The target is a lipocalin-like protein from Algoriphagus.

Target sequence: MIKRLCFALCVLILLGCSKKLSSNQVIGNWWSIEVDSTYSELYVNEHEWVVNHESYGPIKYEYILTNDSLFISDSRKGRMRNWEVVHNSKSTLVIRSNKEERKLYRLRLSPTYFEVIDDSLAFENFEEEFIRRYLDKSKKIEKCF

Starting minibinder: MIKYYIVKYKYFKFLKKYGITEEEYREYLRLNPLSEENKGIVKTKNGLVILGEDDIELYHLHREYLKYKYLFKQQ

This is the structural model for those sequences.
Amino acid sequence: MIKRLCFALCVLILLGCSKKLSSNQVIGNWWSIEVDSTYSELYVNEHEWVVNHESYGPIKYEYILTNDSLFISDSRKGRMRNWEVVHNSKSTLVIRSNKEERKLYRLRLSPTYFEVIDDSLAFENFEEEFIRRYLDKSKKIEKCF
Amino acid sequence: MIKYYIVKYKYFKFLKKYGITEEEYREYLRLNPLSEENKGIVKTKNGLVILGEDDIELYHLHREYLKYKYLFKQQ
């Protein structure tokens, strides 16, 4: 009896530790206003960092997160950008490099970029919804014209 | 809104110039995220189309078309 309870408790502890080790604070969907006042959305899963810019469209980067050190590789140019995660909450992610700091706001999407990429109609609808979100969040820029 | 029809005309005329359907262009944008290896190379039913410097302009027209299509639907 007692041995089985200890065994079950050990299994539960191991499962808890495994979940903690697999946690990744940058995973999710985010939006930001860039330094040049342009709108971007970021779609981050376990392996890919996708930046969907209002002018250039989605660009896929590779990334590694080790504790709070974030390494983003642009394989197109053979360059690696080093960032530090300096703040992470349910609504906000702040990353900093030597030259700049970027504040990212959590974005709730259904469906997500990764869910629509395999379906032409779903991707078309996603692009149209991107335009809606872009216009809603960038209205300060458009009102200035 | 006259701007919507102007942008729509320019966008579809540009696609026709290259023999690319909008479906083929959206498929290009979906399957081949902008990367240096596949940038400006669109697969069509008639073969590969090389956009060169027009890749950026066509993308700009695509985004403008989507923007004014959305604004037009708000009427």
């Amino acid at each position: 009896m007692i041995k089985r309870l200890c065994f079950a408790l050990c299994v539960l502890i191991l499962l808890g530790c495994s979940k903690k080790l697999s946690s990744n604070q940058v995973i999710g969907n985010w939006w930001s206003i860039e330094v040049d006042s342009t709108y971007s959305e970021l779609y981050v899963n376990e392996h890919e960092w996708v930046v969907n810019h209002e002018s250039y469209g989605p660009i896929k980067y590779e990334y590694i997160l080790t504790n709070d050190s974030l390494f983003i590789s642009d394989s197109r140019k053979g360059r690696m950008r080093n960032w530090e995660v300096v703040h992470n909450s349910k609504s906000t992610l702040v990353i900093r490099s030597n030259k700049e700091e970027r504040k990212l706001y959590r974005l709730r999407l259904s469906p997500t970029y990764f869910e629509v990429i395999d379906d032409s109609l779903a991707f078309e609808n996603f692009e149209e919804e991107f335009i809606r979100r872009y216009l809603d969040k960038s209205k300060k820029i458009e009102k200035c014209f | 809104m006259i701007k919507y029809y102007i942008v729509k005309y320019k966008y579809f005329k540009f696609l026709k110039k290259y023999g690319i359907t909008e479906e083929e262009y959206r498929e290009y944008l979906r399957l081949n995220p902008l990367s240096e290896e596949n940038k400006g190379i669109v697969k069509t039913k008639n073969g590969l189309v090389i956009l060169g410097e027009d890749d950026i302009e066509l993308y700009h027209l695509h985004r403008e078309y989507l923007k004014y299509k959305y604004l037009f639907k708000q009427q």

All structures and binding effects here are computed estimates, and only experiments could confirm them.

What's the binding verdict on p.Tyr70Asp? Unfavorable: predicted binding is far weaker. In the starting design, our first template, Tyr70 sits in the binder's third helix and rests against the target's Ile131, Arg132 and Leu135. With aspartate, the complex has no reliable predicted arrangement. A short, charged side chain is probably a poor substitute for a broad ring on this largely greasy surface.

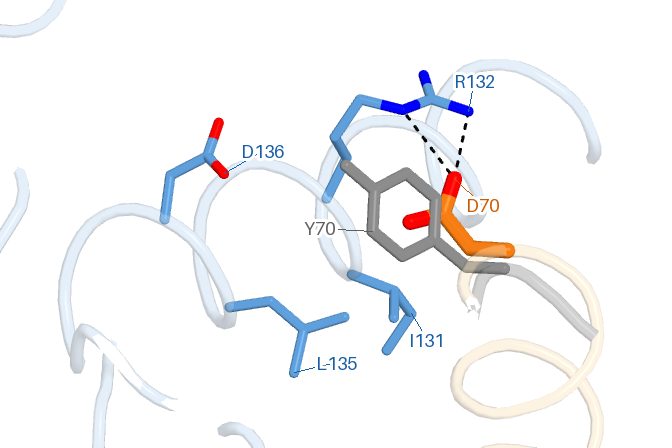
The p.Tyr70Asp site, with the old side chain in gray, the new one in orange, and target residues Ile131, Arg132, Leu135 and Asp136 in blue. Here and below, any dashes link polar atoms that lie close in one sampled model; the description keeps to bonds found in a majority of the models.

Is the p.Ile2Leu variant a stronger binder than the template? No, it is predicted to be about equivalent. Position 2 lies in the first helix, and neither residue makes lasting contact with the target. This step trades one hydrophobic isomer for another outside the interface, and the template keeps isoleucine.

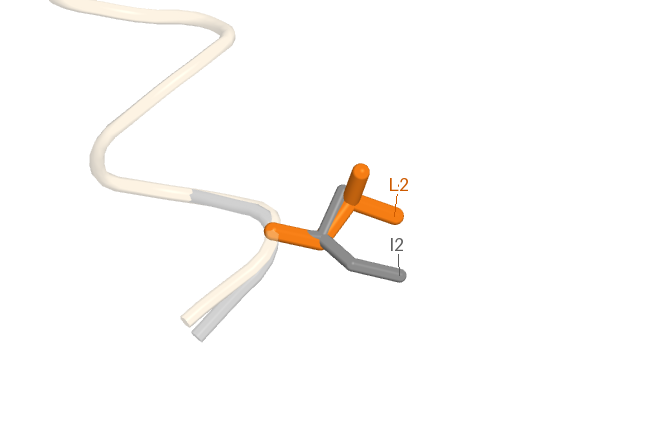
The p.Ile2Leu site, with the old binder laid onto the new pose and no target residue close enough to draw.

Does p.Lys67Arg compromise recognition of the target? Yes, predicted recognition suffers. Lys67, in the third helix, lies against the target's Leu135, while the arginine variant finds no dependable pose. Both residues are positive, so charge alone is not enough. Lysine's slim, flexible chain may fit here better than arginine's broad tip.

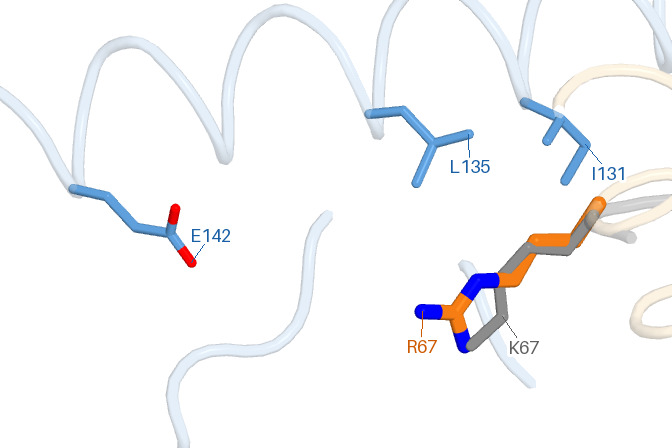
The p.Lys67Arg site beside the target's Ile131, Leu135 and Glu142.

What's the verdict on p.Glu23Lys? Favorable: binding is predicted to be stronger. Neither residue at this second-helix position holds a contact with the target, and elsewhere the binder's Glu36 stops leaning on the target's Arg76. The contacts do not explain the gain, though the charge reversal might suit the acidic target surface facing this helix. Lys23 joins the template.

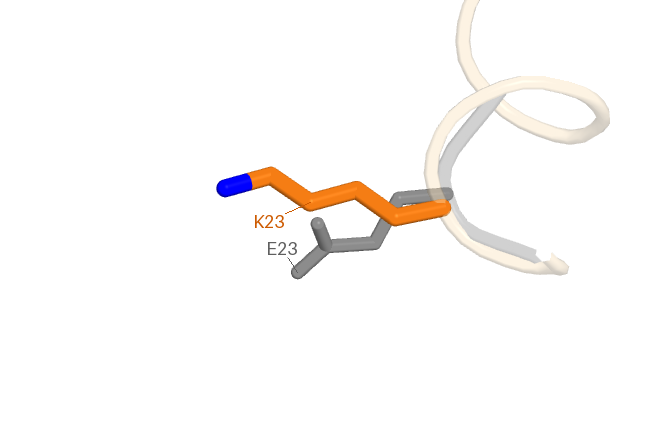
The p.Glu23Lys site, with no target residue near enough to show.

Is the p.Arg30Glu variant a stronger binder than the template? No, it is predicted to be far weaker. From the second helix, Arg30 hydrogen-bonds to the target's Ile117 backbone and to Ser120, and nestles against both residues and Phe123. The glutamate variant cannot be placed on the target with confidence. It swaps a long hydrogen-bond donor for a negative group near the target's Asp118 and Asp119, a likely mismatch.

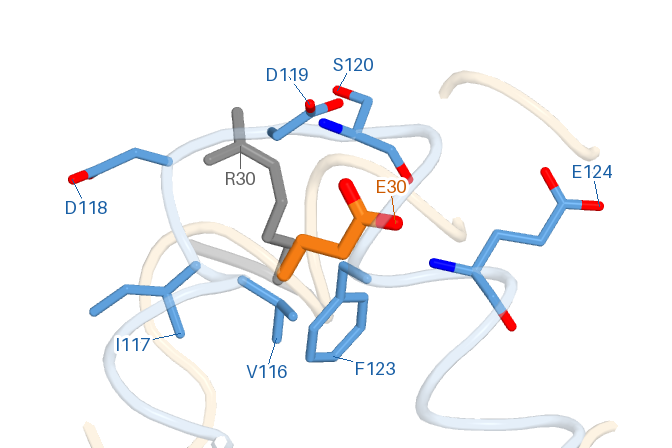
The p.Arg30Glu variant laid onto the earlier design's pose, near target residues including Ile117, Asp119, Ser120 and Phe123.

Does p.Leu29Val compromise recognition? No, predicted recognition improves greatly. Leu29, in the second helix, only grazes the target's Phe123, and valine has no persistent contact at all. The differences appear elsewhere: the binder's Arg30 now meets the target's Asp119, and its Pro33 settles against the target's Pro58 and Lys60. Meanwhile, the binder's Tyr59 loses a hydrogen bond to the target's Gly57 backbone, and Lys67 leaves the target's Leu135. Perhaps the smaller side chain lets the helix and following loop sit more snugly. Val29 is carried forward.

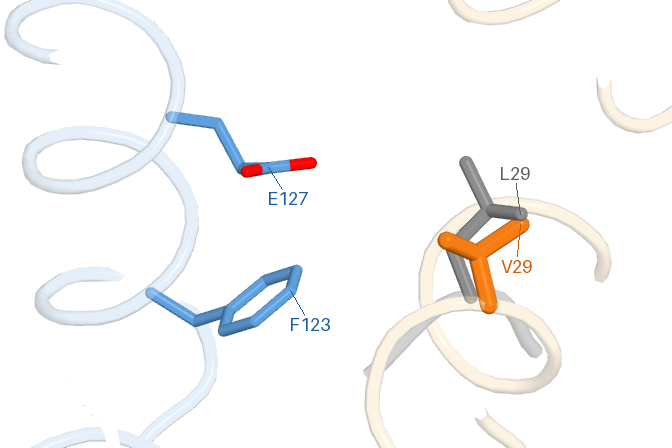
The p.Leu29Val site with the target's Phe123 and Glu127.

How does the verdict fall on p.Arg63Val? Unfavorable: weaker binding is predicted. Arg63 reaches from the third helix to hydrogen-bond with the target's Asn52 and His53 backbone, form a salt bridge with Glu127, and touch Glu54, Ser55, Tyr56 and Phe130. Valine merely brushes the target's Glu54 and Ile131, and the binder shifts. Its Arg26 trades a salt bridge with the target's Glu124 for bridges with Glu127 and Glu128, while Arg30 and Pro33 each lose a contact. Valine may be too small to hold this template in place.

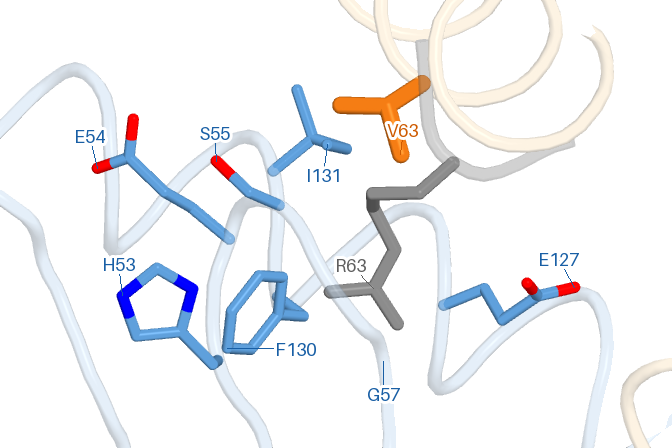
The p.Arg63Val site among target residues including His53, Glu54, Ser55, Glu127 and Phe130.

Does the p.Leu31Arg variant bind more strongly than the template? No, the two are predicted to be about equal. Leu31, in the second helix, only skims the target's Ile117, and arginine finds no regular partner. The binder's Tyr59 also loses contacts with the target's Tyr56, Gly57 and Pro58, at little apparent cost. Leucine stays.

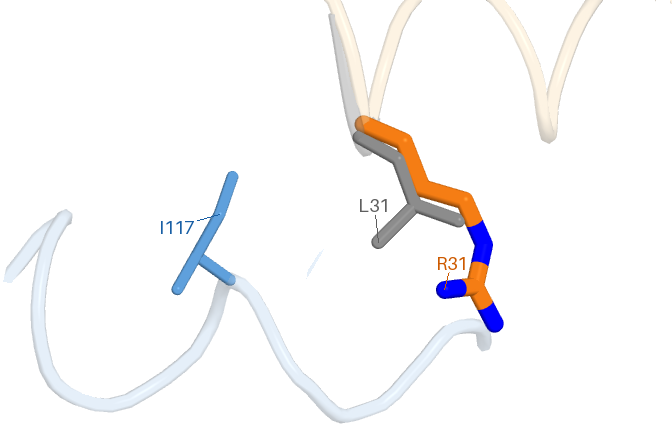
The p.Leu31Arg site next to the target's Ile117.

Is recognition compromised by p.Lys67Glu? Yes, and the predicted loss is large. In this template, Lys67 lies against the target's Tyr134 and hydrogen-bonds to it. Glutamate touches Tyr134 and Leu135 but lacks that bond. Although the binder's His62 gains a hydrogen bond to the target's Glu127, loop residues Pro33, Leu34 and Ser35 all lose their hold on the target's Lys60. With arginine also faring poorly, this position seems to want lysine's particular combination of shape and charge.

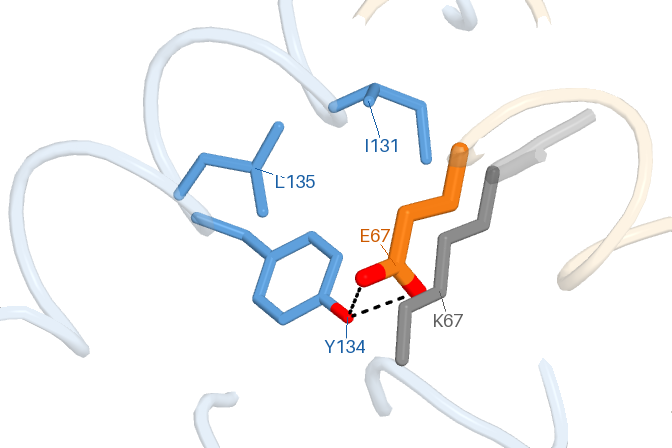
The p.Lys67Glu site beside the target's Ile131, Tyr134 and Leu135.

What's the verdict on p.Arg26Ile? Unfavorable: predicted binding weakens. Arg26, in the second helix, lies along the target's Glu124 and forms a salt bridge with it. Isoleucine still touches Glu124 but cannot pair with its charge, which plausibly accounts for some of the loss. The binder's Val29 picks up the target's Phe123, but its Glu37 loses a salt bridge to the target's Lys60, and Arg30 and Tyr59 each give up an interaction.

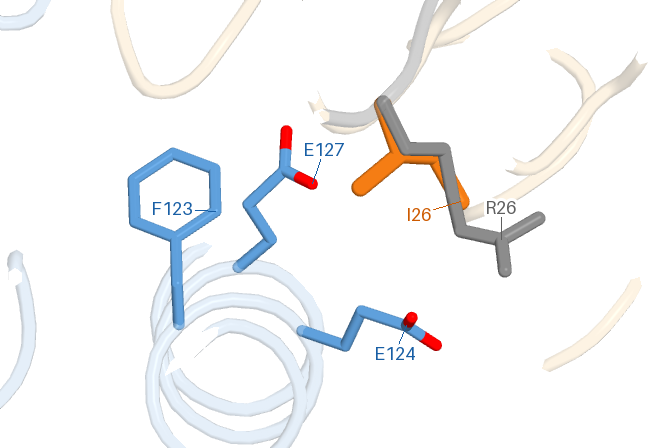
The p.Arg26Ile site with the target's Phe123, Glu124 and Glu127.

Is the p.Leu31Ile variant a stronger binder than the template? No, it is predicted to be weaker. Leucine's glancing contact with the target's Ile117 disappears, and neighboring Arg30 loses touch with the target's Asp119. Arginine gave up the same Ile117 contact without penalty, so that is unlikely to be the cause. Isoleucine branches close to the backbone and may instead disturb the helix around Arg30.

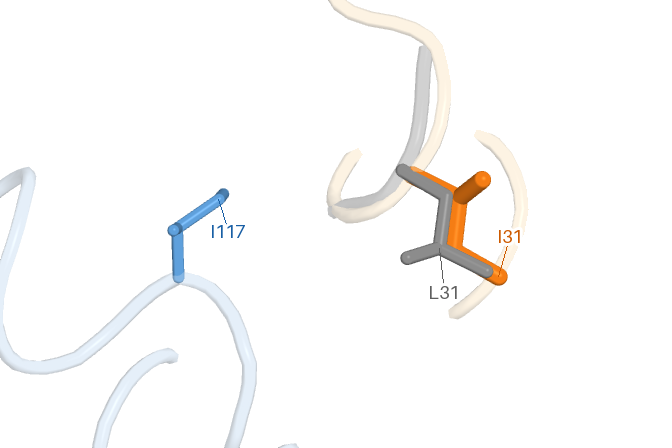
The p.Leu31Ile site next to the target's Ile117.

Does p.Arg30Ala compromise recognition? Yes, predicted recognition falls sharply. Alanine still touches the target's Ser120 and Phe123, but it loses arginine's hydrogen bonds to Ser120 and the Ile117 backbone, along with the packing against Ile117 and Asp119. The binder's Glu27, Tyr59 and His60 shed interactions too. Since even a neutral replacement is costly, arginine's reach and hydrogen bonding appear valuable in themselves.

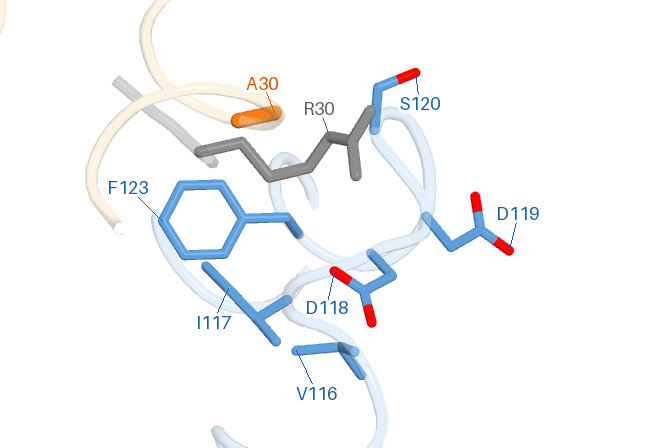
The p.Arg30Ala site among target residues including Ile117, Asp119, Ser120 and Phe123.

What's the binding verdict on p.Tyr59Arg? Favorable: stronger binding is predicted. The binder's Tyr59, in the third helix, covers the target's Tyr56, Gly57 and Pro58 and hydrogen-bonds to the Pro58 backbone. Arginine makes only light contact with the target's Ser55 and Tyr56. Hydrogen bonds also vanish from the binder's Glu27 and Arg30 to the target's Ser120, and from its His60 to the target's Ser55 backbone. These losses leave the improvement unexplained, although added positive charge might help, as it may at position 23. Arg59 enters the template.

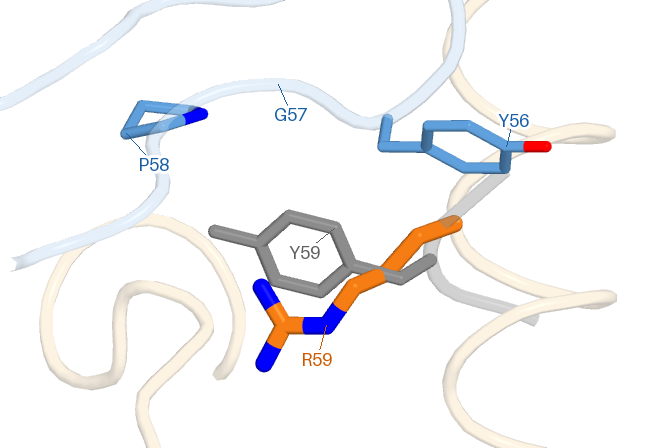
The p.Tyr59Arg site beside the target's Tyr56, Gly57 and Pro58.

Is the p.Glu36Ala variant a stronger binder than the template? No, predicted binding is much the same. Glu36 sits in the loop after the second helix, just within reach of the target's Ser75, Lys77 and Gly78. With alanine, a backbone-to-backbone hydrogen bond forms with the target's Ser75. The acidic side chain seems dispensable, but removing it brings no clear benefit, so the template is unchanged.

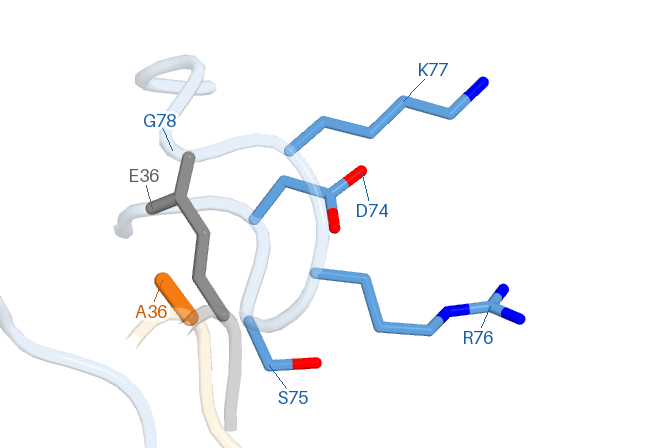
The p.Glu36Ala site along target residues Asp74 through Gly78.

Does p.Arg30Glu compromise recognition in the current template? Yes, predicted recognition is much poorer. This time glutamate has a modeled pose, touching the target's Ile117, Ser120 and Phe123 and hydrogen-bonding to Ser120 and the backbones of Asp118 and Asp119. However, arginine's bond to the Ile117 backbone is gone, and the binder's Arg26 no longer packs against the target's Glu124. The new bonds apparently cannot make up for losing arginine and putting a negative charge in an acidic neighborhood.

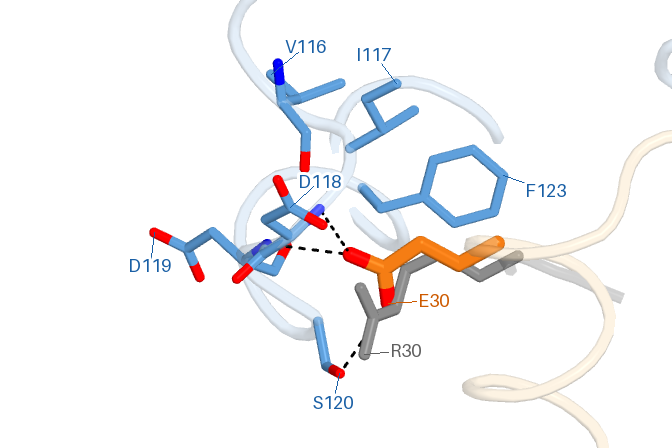
The p.Arg30Glu site among target residues including Ile117, Asp118, Asp119, Ser120 and Phe123.

What's the verdict on p.Glu36Ile? Indifferent: no real change in binding is predicted. Isoleucine replaces glutamate's faint loop contacts with packing against the target's Arg76 and Lys77. Acidic, small and hydrophobic residues all perform alike here, suggesting that this edge of the interface contributes little. Glu36 remains.

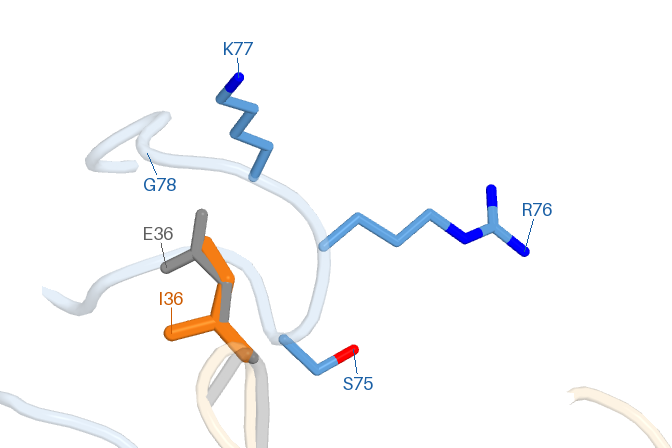
The p.Glu36Ile site with the target's Ser75, Arg76, Lys77 and Gly78.

Does the p.Arg63Ile variant bind more strongly than the template? No, it is predicted to be about equivalent. Arginine's hydrogen bond to the target's Asn52 and salt bridge with Glu127 are lost, while isoleucine keeps the Ser55 contact and adds Gly57. The binder's His60 switches from packing on the target's Ser55 to bonding with its backbone, and Leu66 reaches the target's Glu127. Isoleucine's extra carbon may fill space that valine could not, but the template has also changed since that step, so size is not the only variable. Arg63 stays.

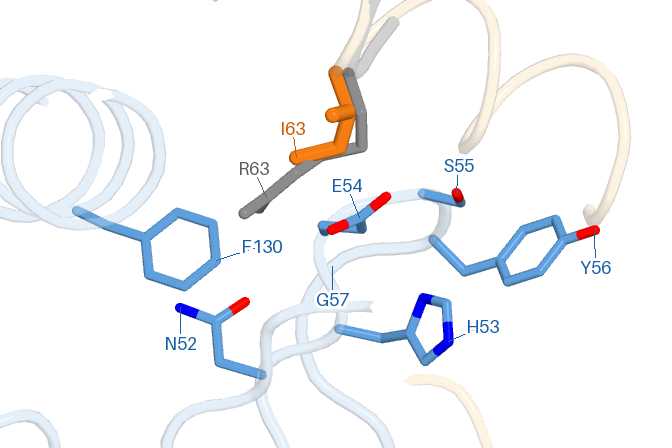
The p.Arg63Ile site among target residues including Asn52, Ser55, Gly57 and Phe130.

Does p.Leu66Tyr compromise recognition? No, predicted recognition is essentially unaffected. Leu66, in the third helix, rests on the target's Ile131. Tyrosine touches it only lightly, while the binder's Arg63 gains a hydrogen bond to the target's His53 backbone. The larger ring seems tolerated without adding anything, and leucine is retained.

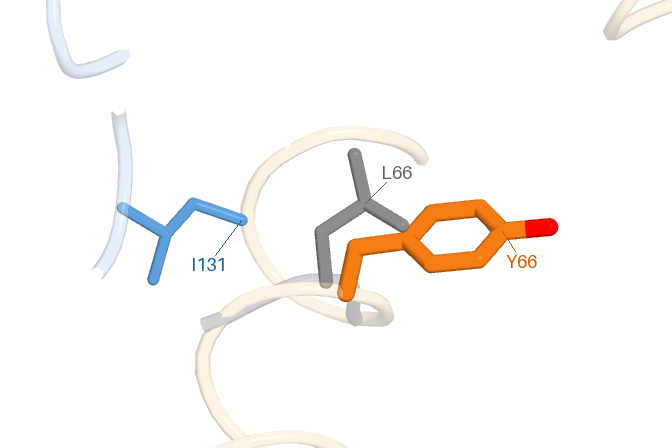
The p.Leu66Tyr site next to the target's Ile131.

The best design carries three mutations, p.Glu23Lys, p.Leu29Val and p.Tyr59Arg. It has a confidently modeled interface and is predicted to bind far better than the starting design.

Final sequence: MIKYYIVKYKYFKFLKKYGITEKEYREYVRLNPLSEENKGIVKTKNGLVILGEDDIELRHLHREYLKYKYLFKQQ

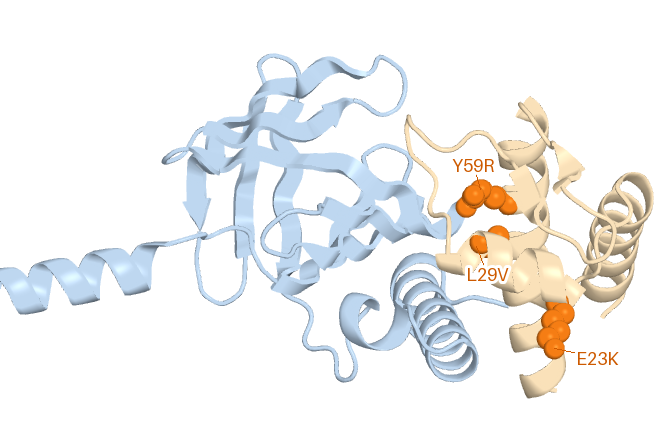
The whole final complex, with the target in pale blue, the binder in pale orange, and the side chains that differ from the start as orange spheres.

So what does this target want? On the binder's second helix, the predictions favor long, positive side chains facing the acidic surface: Arg30 at the target's Ile117, Asp119, Ser120 and Phe123, and Arg26 paired with its Glu124. On the third helix, they favor Tyr70's ring over the target's Ile131, Arg132 and Leu135, and Lys67 against its Tyr134 and Leu135. Position 63 accepts arginine or, in the final template, isoleucine, and position 66 takes leucine or tyrosine.

The model also places binder residues 33 to 35 along the target's Pro58 to Lys60 strand, Ile56 and His60 against its Tyr56, Leu71 on its Leu135, and Lys73 in a salt bridge with its Glu128, though no step tests these directly. Around this interface, the predictions prefer a compact valine at 29 and positive residues at 23 and 59, even though these barely engage the target, if at all. Positions 2 and 36 tolerate the changes tried.

Above all, the predictions argue against acidic residues at 30, 67 and 70, and against trimming Arg30 to alanine. They also disfavor isoleucine at 26 or 31, valine at 63 and arginine at 67.